The target is the rRNA maturation RNase YbeY from the Patescibacteria group.

Target sequence: MAQINIPIFVESRYKVNRKKIKNAVEEVLVSQGVNSPSEVSIAIVGDRKMRSLSKKYKGEDKTRNVLSFSQTEGESIDNPEQILRLGDIVISYPVVIKEAARDEVLVDDKVNELVQHGLFHLLGVHHE

Starting minibinder sequence: SLEEKIRAFASDTKDLSPVSPAMIEVVLEQFGRKNNILIPYEVVEILAKRPGLSAESVERIISGLTEFDPKRNVYVLKQ

Co-folded model of the target and the binder:
């Protein structure tokens, strides 16, 4: 498995399982055949910040469960020192709580689900 | 301590480049909220020195989030 950098930034009032998130990211990358060194950053925020980001960067005045911002370009696979930068994933923790309760799943499982959803979006829409 | 927070920030962001403006905004705001709404100039410099980030882009983002207090040489998060 090539090296995967997954910086995770969480508002201090929230808690996530960082190891489970890393495993969820690796699972998607393996399933999609990504073999080069890669980077994806993840931020866990509240509803107010999510609404602000959605309005500012996506033009939508509403909160969302996940946003993704693509950063991927070029030929990192052909150069062993280049890192494939997949992009950024931002997740609203309050929405995670609501959806986990609604779907009767664990909070950490819902976080991983949204991380994987955002990552699939980044892998499928590199130039969005 | 403030020194420990800054060192942790540097470590946490060492691999964060290039990144979207949205992510830079989140990272800076999260630091400020952990540090009594204050973002020291040193924190901004750490991001501005990352490969793939420019001082101009980081400054534009921080100016949108904060007001600069020249007496304390810090950025203060807006309400």

All structures and binding effects described here are computational predictions, not experimental measurements.

## Variant 1

Relative to the starting baseline, P18S + S20Q + P21T + A22I is predicted to strongly disfavor complex formation. No reliable pose emerges. Originally, binder loop residue Ser20 hydrogen-bonds to target Asp88 and rests against Phe69, while Pro21 and Ala22 of helix 2 meet target Tyr57. Larger side chains may crowd this junction, although no single change can be blamed.

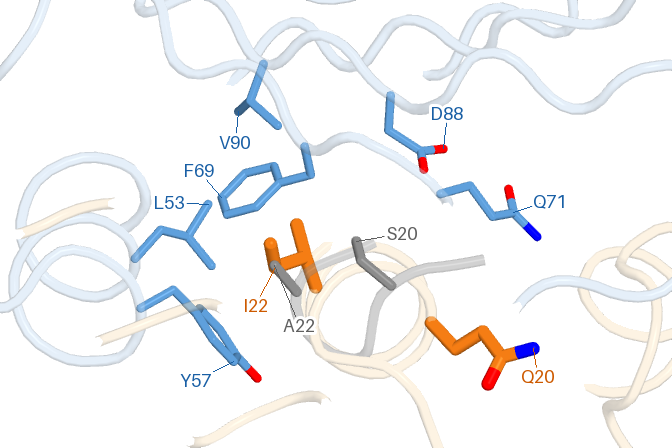
A22I and S20Q near target Tyr57, Phe69 and Asp88, with old side chains gray, new ones orange and target residues blue. Here and below, any dashes link polar atoms that lie close in one sampled model; a bond that most other predictions lack is treated as absent in the text.

## Variant 2

The L16I + S20I + A22F + E29D variant loses much of its predicted affinity. Its placement is uncertain. Isoleucine lacks the hydroxyl that binder Ser20 offers target Asp88, and phenylalanine may overfill the space beside target Tyr57 and Phe69.

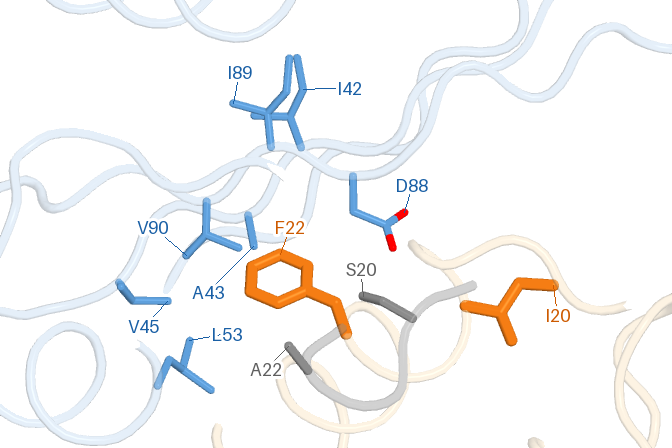
A22F and S20I overlaid on the baseline pose, near target Val45, Leu53 and Asp88.

## Variant 3

Here S20Y sharply lowers modelled binding. This change alone leaves the binder without a dependable pose. Tyrosine retains a hydroxyl, but its ring probably cannot fit where serine sits against target Phe69 and Asp88.

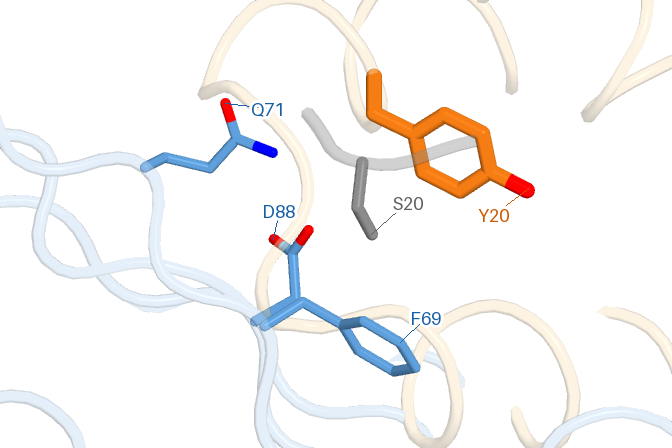
S20Y overlaid on the baseline pose, with target Phe69, Gln71 and Asp88.

## Variant 4

Against the baseline, D15P + S20A + P21R + V27I is expected to strongly disfavor association. The model settles on no clear arrangement. Binder Ala20 is small but cannot form a side-chain hydrogen bond with target Asp88, and Arg21 brings positive charge near target Lys56. Either could contribute.

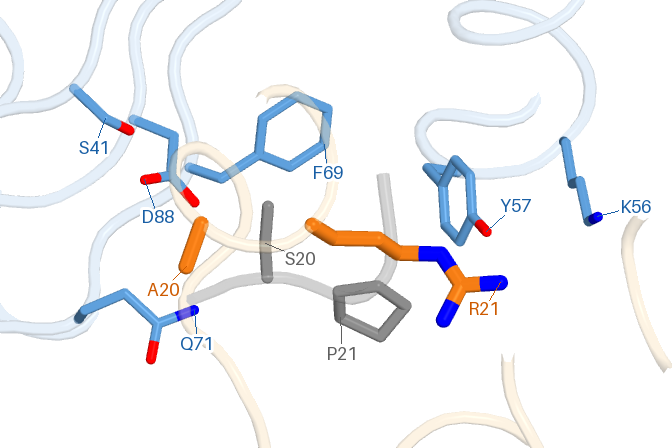
S20A and P21R overlaid on the baseline pose, near target Lys56, Tyr57 and Asp88.

## Variant 5

The P21V variant loses predicted affinity. Binder Pro21 lies against target Tyr57, whereas Val21 makes no persistent contact and the binder docks differently. Proline suits both helix starts and aromatic neighbors, so it may help set the orientation.

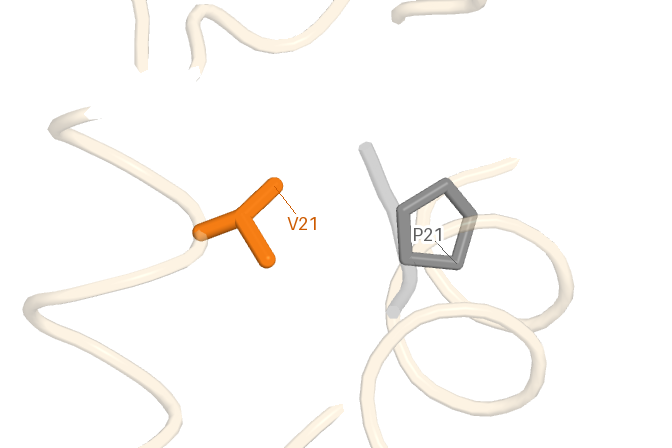
P21V, with the old binder overlaid on the new pose and no target residue near enough to draw.

## Variant 6

Here E25L greatly lowers computed binding. Glu25, on binder helix 2, forms salt bridges with Lys49 and Lys56 of a target helix and hydrogen-bonds to Tyr57. Leucine can do neither, which plausibly explains why no convincing pose remains.

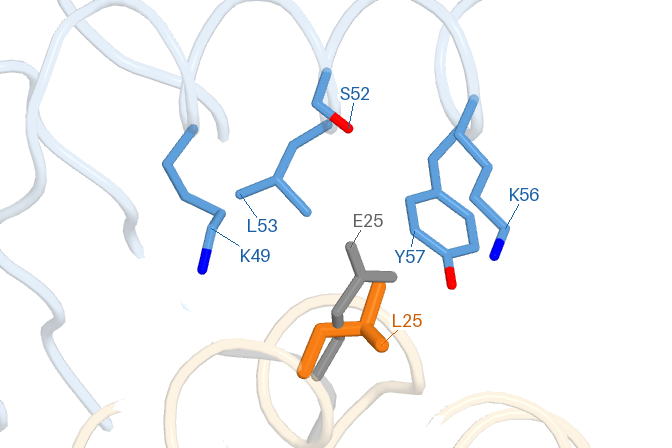
E25L beside target Lys49, Lys56 and Tyr57.

## Variant 7

Relative to the baseline, E29D + Q30M is predicted to favor complex formation. Binder Asp29 keeps the salt bridge to target Lys49 and also packs against it, while Val26 loses that contact. Binder Met30 gives up glutamine's hydrogen bond to the target Ile44 backbone but still covers Phe9, Val10 and Glu11. A less polar side chain may suit this partly hydrophobic surface, though the contributions are not separable. Both changes enter the baseline.

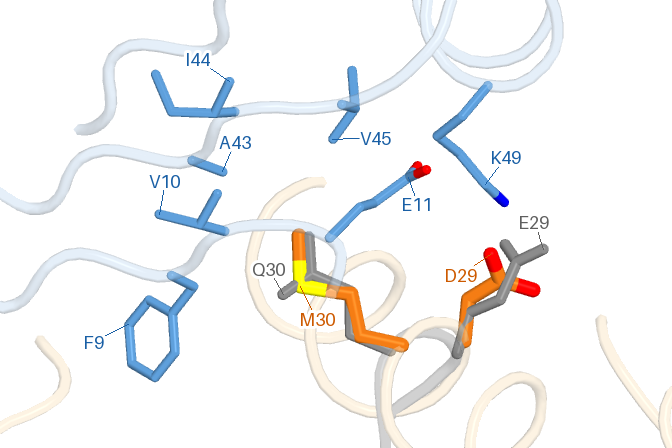
Q30M and E29D with target Phe9, Val10, Glu11 and Lys49.

## Variant 8

The G64D variant roughly keeps its predicted affinity. Gly64 in binder helix 4 has no lasting contact, whereas Asp64 forms a salt bridge with target Lys56. Meanwhile, binder Val19 loses contact with target Ser70 and Gln71, and the backbone hydrogen bond of binder Ser17 moves from target Glu39 to Arg85. These effects may cancel, and the change is not retained.

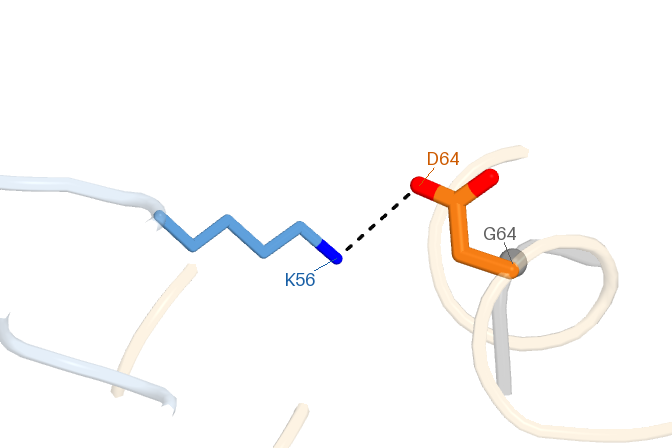
G64D with target Lys56.

## Variant 9

Here D15E + A22S + E25L + M30I markedly lowers modelled binding. No pose is well supported. E25L, already damaging alone, again removes the charge facing target Lys49 and Lys56 and could account for the result, leaving the other changes unresolved.

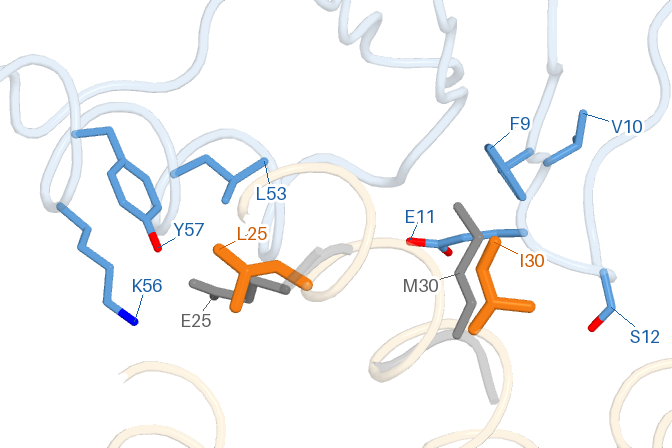
M30I and E25L overlaid on the baseline pose, near target Phe9, Lys56 and Tyr57.

## Variant 10

Compared with the baseline, E25I is expected to strongly disfavor complex formation. As with leucine, the binder cannot be placed reliably. The shared outcome suggests that the lost carboxylate matters more to the target lysines and Tyr57 than the shape of its replacement.

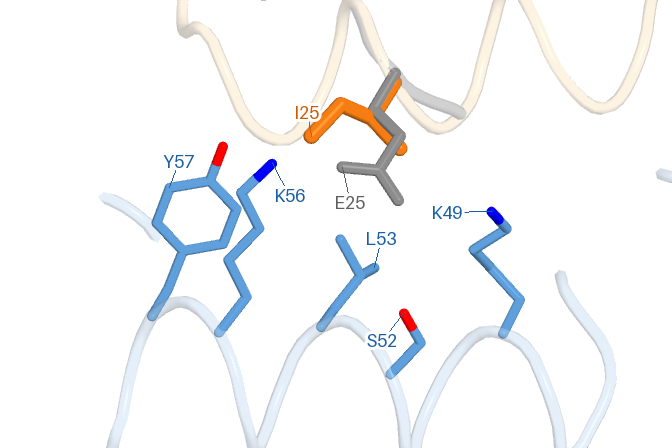
E25I beside target Lys49, Lys56 and Tyr57.

## Variant 11

The V27L variant gains predicted affinity. Both residues contact target Phe9 from binder helix 2, but leucine reaches further and generally favors helices more. Binder Val26 regains contact with target Lys49, and binder Pro18 meets target Arg85, while binder Val19 loses Ser70, Gln71 and Gly87 on the target. A better fit against Phe9 is plausible, and V27L is carried forward.

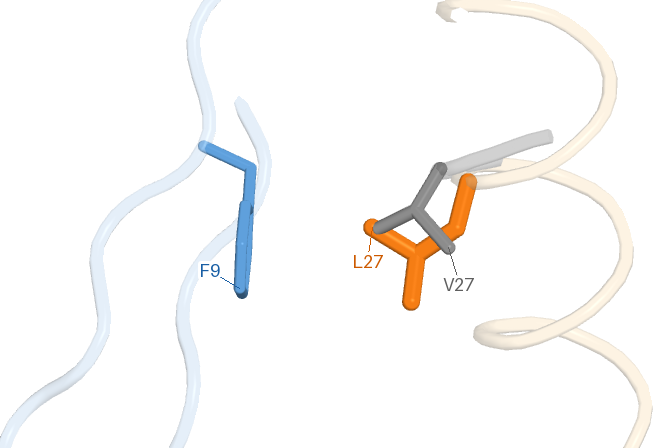
V27L with target Phe9.

## Variant 12

Here T13V + S20D substantially lowers computed binding. In binder helix 1, Val13 loses the contact that threonine makes with target Phe9. Binder Asp20 still lies against target Phe69 and Asp88, but serine's hydrogen bonds give way to closely spaced negative charges, which probably repel.

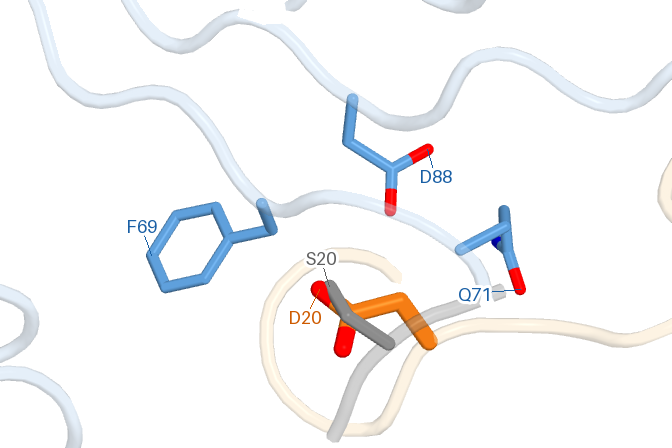
S20D with target Phe69, Gln71 and Asp88.

## Variant 13

Relative to the baseline, V19S + S20T is predicted to disfavor association. Binder Thr20 preserves the hydrogen bonds to target Asp88 and the contact with Phe69, and Ser19, like valine, only grazes the target. The contacts do not explain the decline, although the added methyl group or an altered loop conformation might.

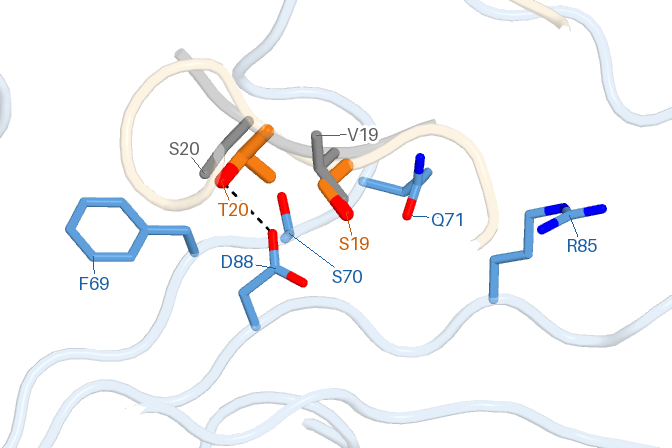
S20T and V19S near target Phe69, Gln71 and Asp88.

## Variant 14

The D12E + S17G + P51V + V76I variant gains predicted affinity. Where binder Ser17 skims the target, Gly17 forms a backbone hydrogen bond to target Glu39, perhaps helped by glycine's conformational freedom. The backbone of binder Ile61 also bonds to target Lys56. Binder position 12 still only brushes target Phe9, and positions 51 and 76 have no stable target contact. None of the changes is isolated, and all join the baseline.

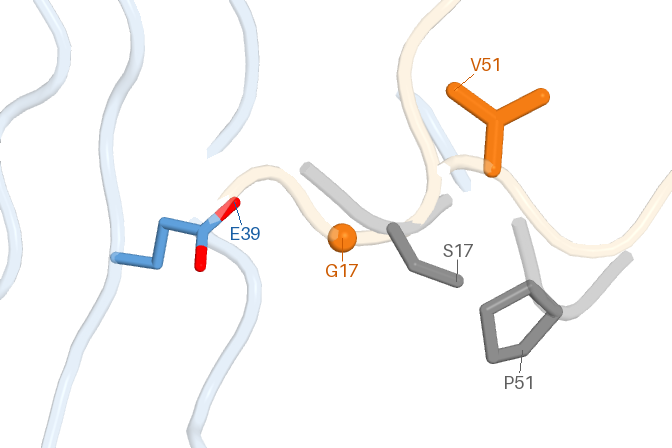
S17G and P51V, with target Glu39.

## Variant 15

Here L16N + P18A sharply lowers modelled binding. No credible pose is found. Binder Leu16 covers target Pro7 and Phe9, a nonpolar patch probably ill suited to asparagine. Replacing Pro18, whose backbone bonds to target Arg85, may also loosen the binder loop.

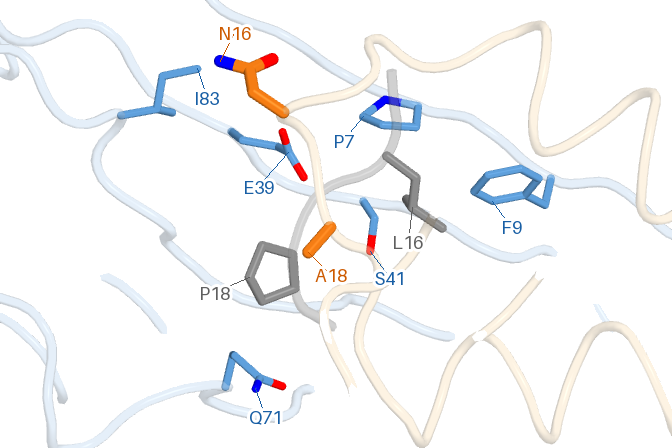
L16N and P18A overlaid on the baseline pose, near target Pro7, Phe9 and Gln71.

## Variant 16

Against the baseline, V19Q + M30R is expected to disfavor complex formation. Binder Gln19 trades packing on target Asp88 for hydrogen bonds to Glu39 and Ser41. Binder Arg30 keeps target Phe9 and bonds to the Val10 backbone, but no longer packs against Val10 or Glu11. Binder Glu12 also settles against target Phe9. The new polar bonds may not repay the lost packing and the cost of shedding water.

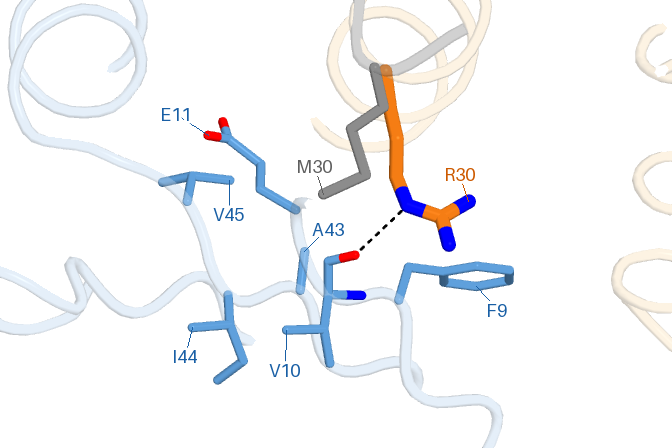
M30R with target Phe9, Val10 and Glu11.

## Variant 17

The D15K + V19Y + E25Q + L27K variant loses much of its predicted affinity. Its docking is unresolved. Binder Gln25 cannot form salt bridges with the target lysines, Lys27 replaces a hydrophobic partner of target Phe9 with a charged one, and Tyr19 adds bulk near target Asp88. Any of these could be responsible.

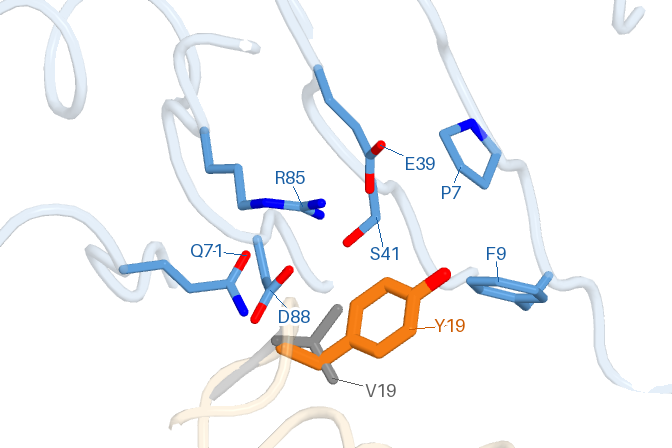
V19Y near target Glu39, Ser41 and Asp88.

## Variant 18

Here E12Y + S20R + M23Q + L65E greatly lowers computed binding. Several contacts nevertheless appear: binder Tyr12 packs on target Phe9, and binder Arg20 and Glu65 form salt bridges with target Glu75 and Lys56, respectively. However, position 20 loses its side-chain hydrogen bond to target Asp88, and binder Gln23 exchanges methionine's packing on target Ser41 and Ala43 for a hydrogen bond to Ser41. These central losses may outweigh the additions.

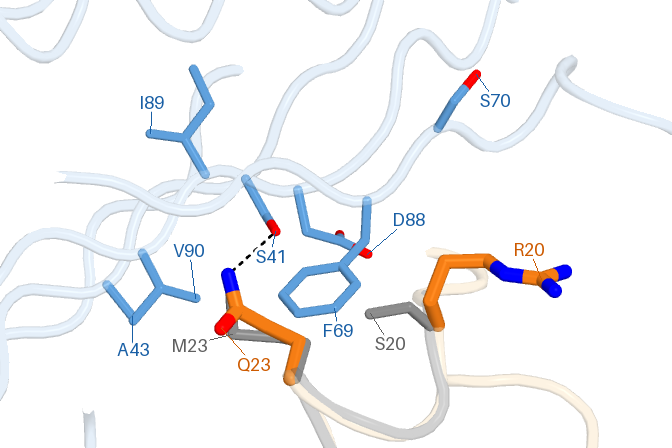
S20R and M23Q near target Ser41, Ala43, Phe69 and Asp88.

## Resulting design

The best design carries D12E + S17G + V27L + E29D + Q30M + P51V + V76I. It is predicted to bind far better than the starting minibinder, with a confidently modelled interface.

Final sequence: SLEEKIRAFASETKDLGPVSPAMIEVLLDMFGRKNNILIPYEVVEILAKRVGLSAESVERIISGLTEFDPKRNVYILKQ

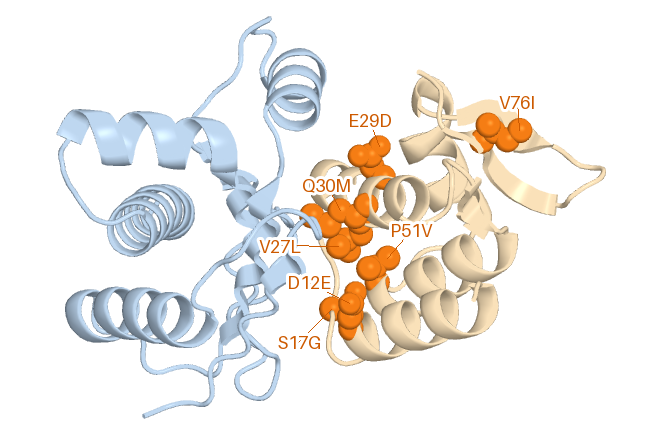
The final complex, with the target pale blue, the binder pale orange and side chains that differ from the start as orange spheres.

## What the target wants

The predictions favor an interface carried by binder helix 2 and the preceding loop. Serine is preferred at binder position 20, against target Phe69 and Asp88. Every variant replacing it fares worse, although only tyrosine is tested alone. Binder Pro21 suits target Tyr57, and the neighboring Ala22 is probably best kept small.

The target's lysine-bearing helix favors acidic partners, above all binder Glu25 facing Lys49 and Lys56, with Asp29 also pairing with Lys49. Around target Phe9, the predictions favor nonpolar binder residues: Leu16, Leu27 and Met30. Binder Met23 and Val26 add packing on target Ala43 and on Val45 and Leu53, respectively, while Gly17 sits in a loop held by backbone hydrogen bonds.

The models argue against bulk or charge at binder position 20, hydrophobic replacements for Glu25, and polar substitutions for the residues covering Phe9. Added salt bridges or hydrogen bonds do not by themselves ensure better predicted binding, particularly when existing packing is lost.